# Nanobody substitutions against Roseburia BlaI

The surface this nanobody covered on the Roseburia regulatory protein BlaI took in the N-terminus, the lysine-rich end of one helix, a nearby hydrophobic loop and the side of a later helix. All structures and outcomes described here came from computation, with nothing measured at the bench.

Target sequence: MKNIELSACEEMIMTIIWNNEAELDLAAVMTQTNERYHTAWKPQTVSTFLARAKKKGFLASYQKGRYSYYQPLVSKEEYRKMKLLALLTQFYDNDREAMKKDIMA

Starting nanobody: EVQLVESGGGLVQPGGSLRLSCVGSGRLSDFIWMGWYRQAPGQEPEFLARILSDGRIFYADSVKGRFTISRDLAKSTVYLQMDYLKPEDTAVYYCNAGPYSPTGDAWGQGTQVTVSS

Numbering is sequential along each chain and follows no antibody scheme.

At the start, the framework supplied much of the interface. Binder P45, Y94 and W107 gathered around target M1, binder Y37 and F47 hydrogen-bonded to the backbone of target K56 and K55 respectively, and binder D61 formed a salt bridge with target K54. Each mutant was compared with the baseline, meaning the best design up to that point.

## CDR3 and CDR2 around the framework contacts

With S to Q at position 101, predicted binding stayed flat. The CDR3 serine had only grazed target L85, and the glutamine mutant could not be placed reliably, so its contacts offered no explanation. The starting design remained the baseline.

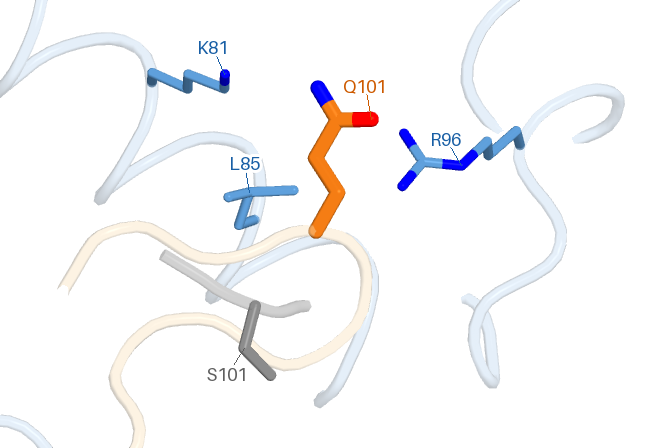
S to Q at position 101 near target K81, L85 and R96, with the old side chain gray, the new one orange and target residues blue. Throughout, dashed lines are the polar contacts of just the one model drawn; a bond that most other predictions lack is treated as absent in the text.

After T to A at position 103 and D to S at position 105, the modelled interface was plausibly more stable. A backbone hydrogen bond to target N3 moved from binder position 105 to 103. The smaller side chains may have let CDR3 settle differently, though neither could be credited alone. Both were carried forward.

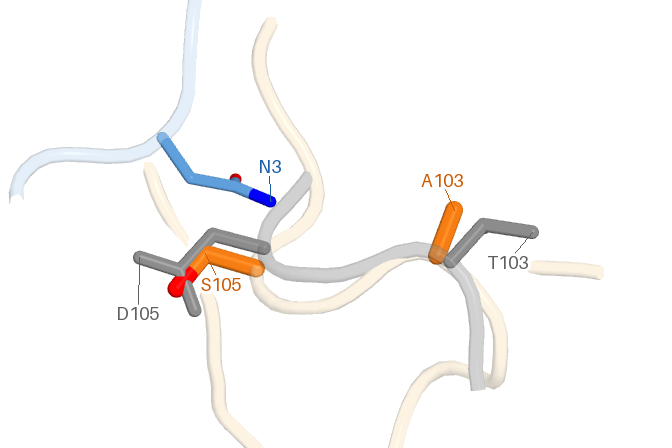
T to A at position 103 and D to S at position 105, beside target N3.

Swapped into the baseline, R to Y at position 50 and Y to R at position 100 impaired predicted binding. In CDR2, Y50 kept the arginine's hydrogen bond to the target G57 backbone and added packing against target G57 and L73. In CDR3, R100 gave up the tyrosine's contact with target K81 and only skimmed target E78. That loss may have outweighed the gain, and the pair was dropped.

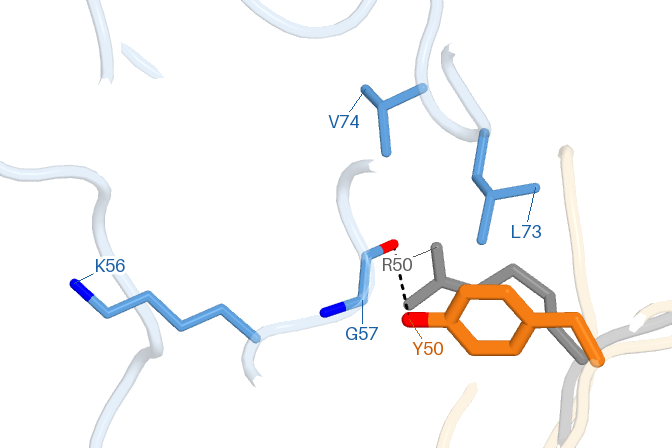
R to Y at position 50, with target K56, G57, L73 and V74.

## CDR1 and CDR3 along the later helix

When I to K at position 32 and P to Y at position 99 were applied, predicted binding went up. The CDR1 isoleucine had hardly reached target E78, whereas the longer, positively charged lysine lay against it and formed a salt bridge. Binder position 99 had no consistent contact either way, and binder A103 lost its bond to target N3. The charge pair seemed the likelier contributor, and both substitutions joined the baseline.

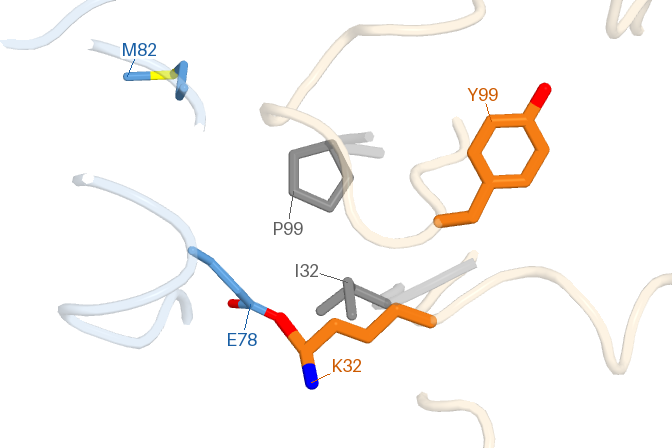
I to K at position 32 and P to Y at position 99, with target E78 and M82.

The modelled interface after K to Y at position 32 was plausibly less stable. Tyrosine still rested on target E78 and gained a hydrogen bond to target K81, but a neutral ring could not make the salt bridge. This suggested that charge mattered here, and the lysine stayed.

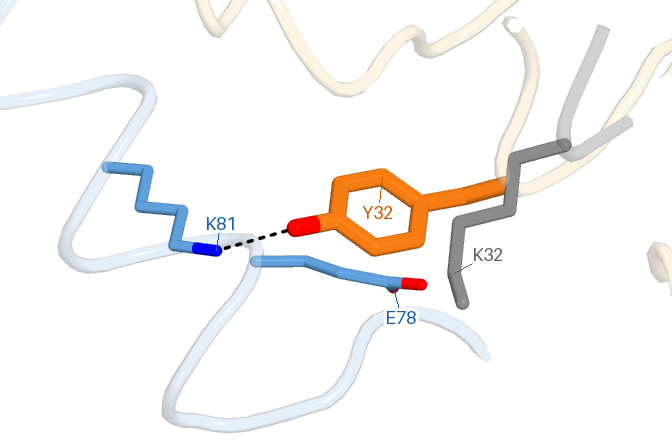
K to Y at position 32, with target E78 and K81.

Introducing K to L at position 32 with P to G at position 102 severely impaired predicted binding. Leucine could not replace the salt bridge to target E78, and glycine may have loosened CDR3, where the proline had made no lasting contact. With no dependable pose for the mutant, both explanations remained tentative. Neither substitution was kept.

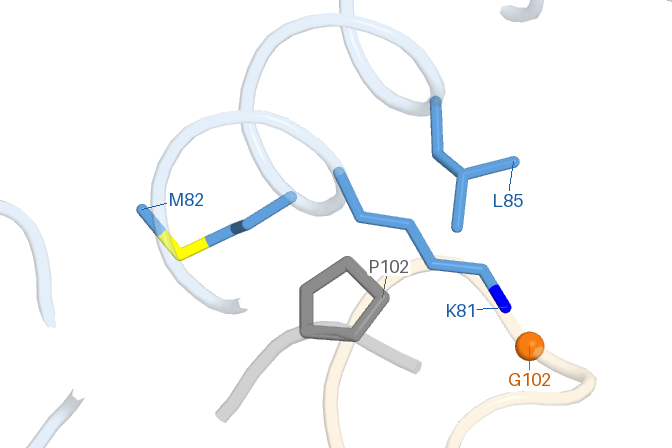
P to G at position 102 near target K81, M82 and L85, with the mutant laid onto the earlier design's pose.

With Y to H at position 100 and S to Y at position 105, computed binding stayed level. Neither residue at binder position 100 engaged the target consistently, while Y105 traded the serine's faint contact with target N3 for packing against target M82. The added hydrophobic contact brought no evident net benefit, and the baseline stood.

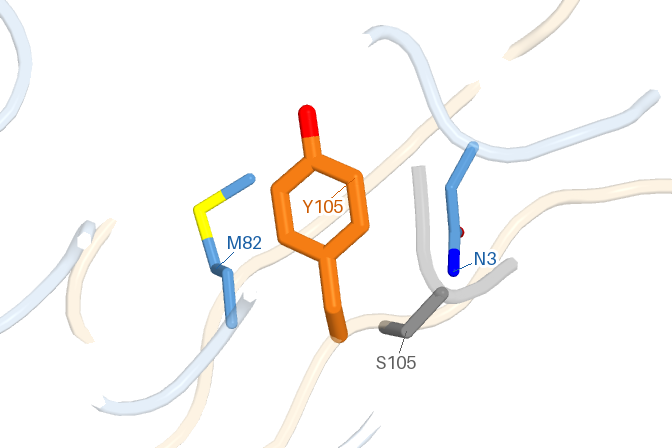
S to Y at position 105, with target N3 and M82.

After Y to D at position 100, the modelled interface was plausibly as stable as before. An aspartate might in principle pair with target K81, but like the tyrosine in this baseline, it found no regular partner. Binder Y100 was retained.

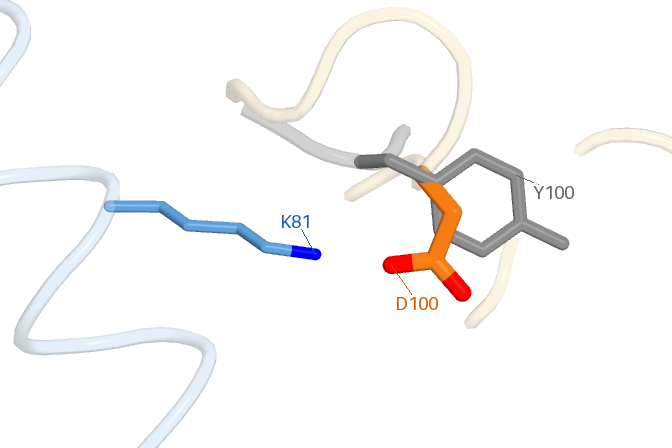
Y to D at position 100, with target K81.

Placed in the baseline, K to Y at position 32 and P to G at position 102 weakened predicted binding. Binder Y32 again lay against target E78 without a salt bridge, and binder G102 merely brushed target K81 and L85. The tyrosine alone had already been unfavorable, so the glycine was not necessarily at fault. Both were discarded.

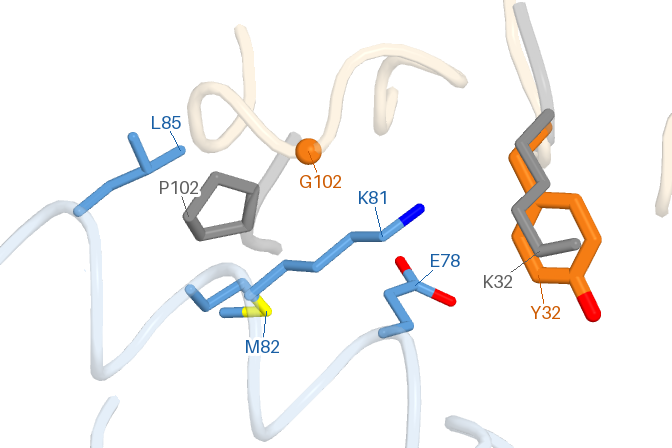
K to Y at position 32 and P to G at position 102, with target E78, K81, M82 and L85.

When W to Y at position 33 was applied, predicted binding rose. Tryptophan had scarcely met target E78, but tyrosine packed against it and donated a hydrogen bond, a natural role for a hydroxyl beside a carboxylate. Binder Y100 also settled onto target K81. This mutant became the baseline.

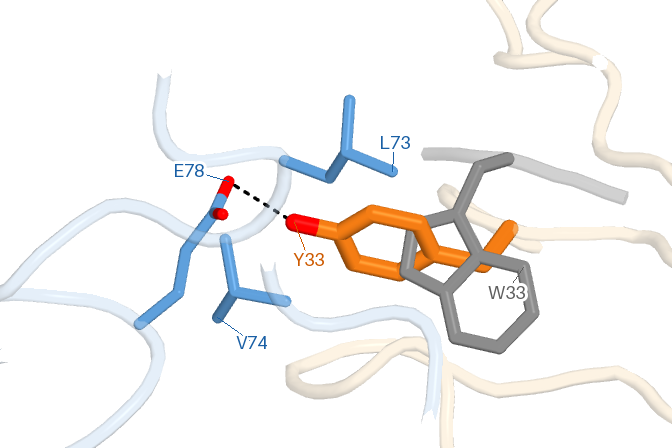
W to Y at position 33, with target L73, V74 and E78.

The computed interface after Y to W at position 33 and A to T at position 103 was plausibly less stable. These reversions cost the hydrogen bond and packing between binder position 33 and target E78. Binder T103 also lost the alanine's contact with target I4 and only grazed target L85. New packing of binder F58 against target Q71 apparently did not compensate, so the baseline was unchanged.

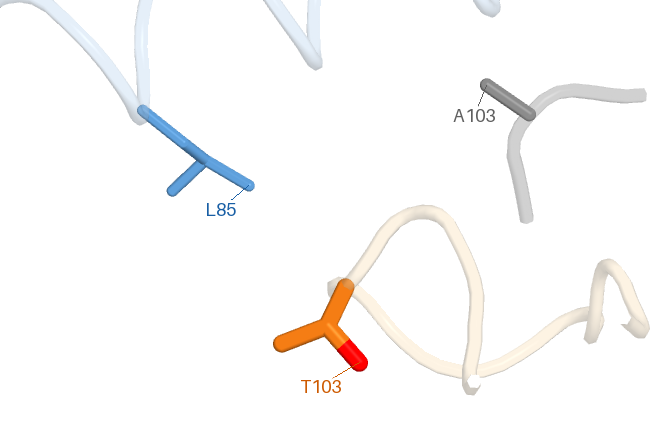
A to T at position 103 near target L85, with the old binder laid onto the new pose.

## The CDR3 tip

Swapping in S to F at position 101 did not appreciably alter predicted binding. Serine had sat against target M82, while phenylalanine reached a hydrophobic cluster of target I4, F58 and V74. Binder Y33 meanwhile lost its hydrogen bond to target E78, which may have cancelled the gain. The substitution was left out.

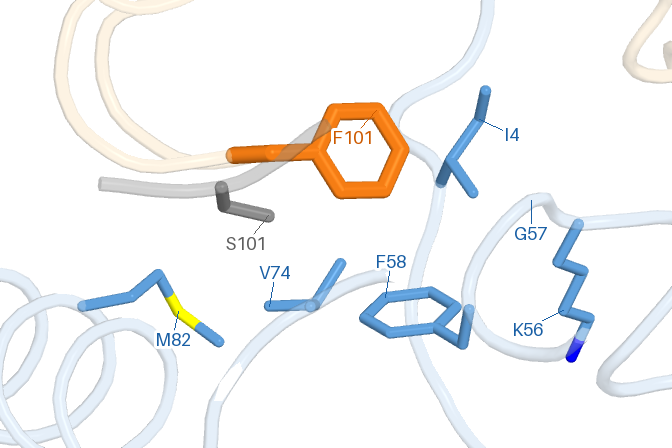
S to F at position 101, with target I4, K56, G57, F58, V74 and M82.

With S to G at position 101, predicted binding went up. Glycine gave up the packing against target M82 and only just reached target V74, so direct contacts did not explain the result. Its backbone freedom may have allowed a turn less accessible to serine, glutamine or phenylalanine. G101 entered the baseline.

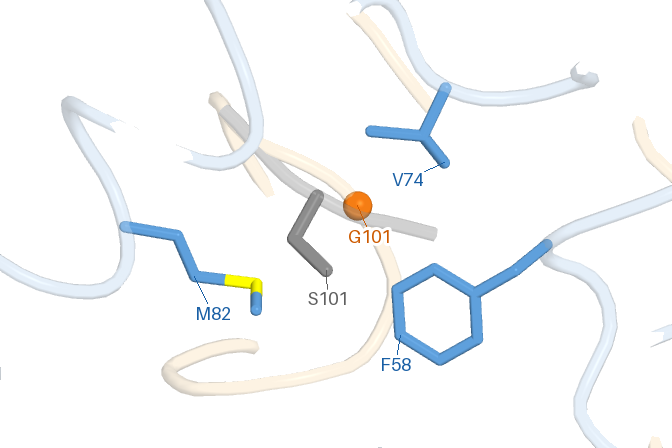
S to G at position 101, with target F58, V74 and M82.

## The CDRs between target G57 and the later helix

After K to Y at position 32 in this newer baseline, the modelled interface was plausibly far less stable. Tyrosine kept contact with target E78 but lost the salt bridge. Binder Y33 also let go of target E78, and binder Y100 left target K81, although binder F58 gained contact with target Q71. The lysine may therefore have helped position its neighbors, and it was kept.

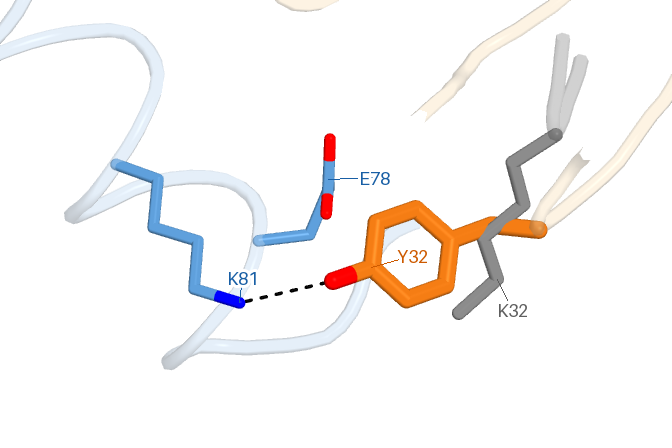
K to Y at position 32, beside target E78 and K81.

Swapped in together, R to V at position 50 and I to T at position 57 boosted predicted binding. Valine lost the arginine's hydrogen bond to the target G57 backbone and made a hydrophobic contact with target L73. Binder Y33 left target E78, took over the bond to target G57 and leaned on target V74, perhaps using space the arginine had vacated. Binder position 57 had no persistent contact before or after, and its share was not isolated. Both substitutions were carried forward.

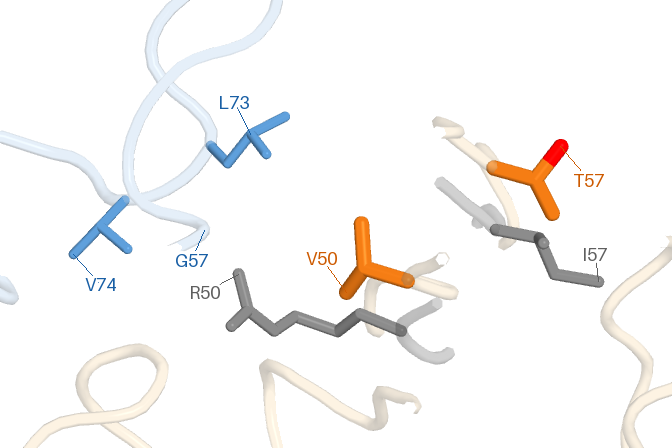
R to V at position 50 and I to T at position 57, with target G57, L73 and V74.

When Y to T at position 33 and Y to Q at position 100 were applied, predicted binding fell sharply. The short threonine lost the tyrosine's hold on target G57 and V74 and only skimmed target L73. Binder Y100 had by now spread across target E78, K81, M82 and L85, whereas glutamine engaged just E78, through packing and a backbone hydrogen bond. Binder P102 shifted from target I4 to V74, binder F47 lost packing against target K55, and binder W107 gained a hydrogen bond to target N3. Losing either ring could have contributed, and the mutant was dropped.

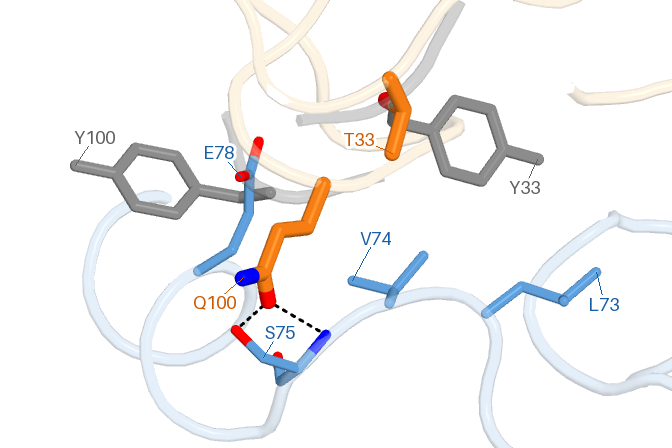
Y to T at position 33 and Y to Q at position 100 near target L73, V74, S75 and E78, with the old binder laid onto the new pose.

The modelled interface after Y to R at position 99 was plausibly as stable as before. One glancing contact, with target E78, gave way to another, with target L85, and binder F58 came off target A60. Position 99 seemed peripheral, and its tyrosine stayed.

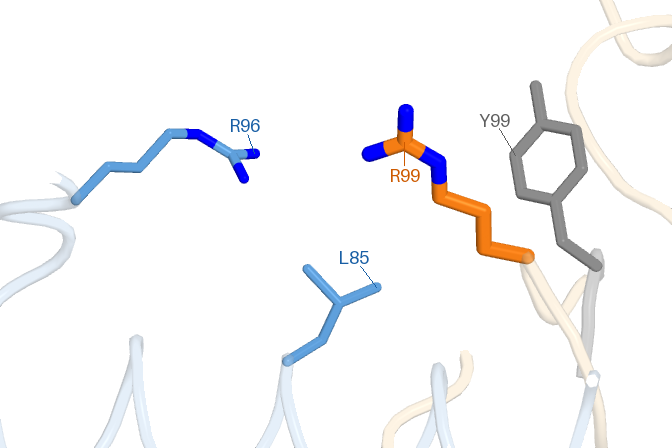
Y to R at position 99, with target L85 and R96.

## The whole interface

The best design overall was the mutant that introduced V50 and T57, which also carried K32, Y33, Y99, G101, A103 and S105. It was predicted to bind far better than the starting nanobody, with a confidently modelled interface.

Final sequence: EVQLVESGGGLVQPGGSLRLSCVGSGRLSDFKYMGWYRQAPGQEPEFLAVILSDGRTFYADSVKGRFTISRDLAKSTVYLQMDYLKPEDTAVYYCNAGYYGPAGSAWGQGTQVTVSS

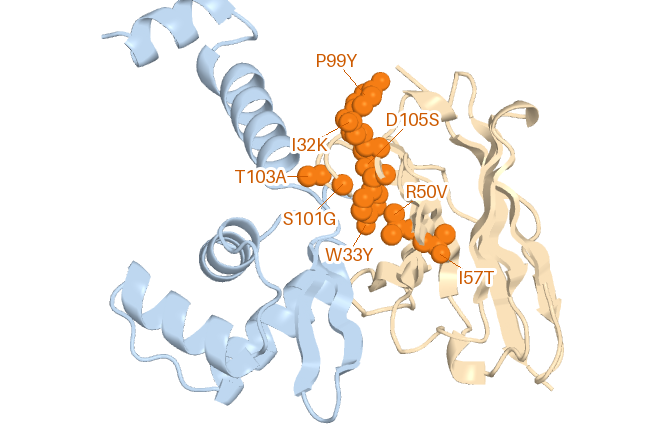
The final complex, with the target pale blue, the binder pale orange and side chains that differ from the start as orange spheres.

The predictions favored a binder that kept its framework contacts, although these were never varied: Y37 and F47 on the backbone of target K56 and K55, acidic D61 opposite target K54, and P45, Y94 and W107 around target M1.

In the binder's loops, they favored a tyrosine at 33 reaching target G57 and V74, alongside a small hydrophobic residue at 50 against target L73. The preferred CDR3 had glycine at 101, with Y100 lying along the later helix, P102 against target I4 and F58, and a small A103 against target M82. Lysine was preferred at binder position 32, probably for its charge near target E78, though that salt bridge was not among the final model's main contacts.

The predictions argued against neutral replacements for binder K32, tryptophan at 33, and removing the rings at 33 and 100 together. Extra aromatic bulk at 101 or 105 added contacts without a clear predicted gain.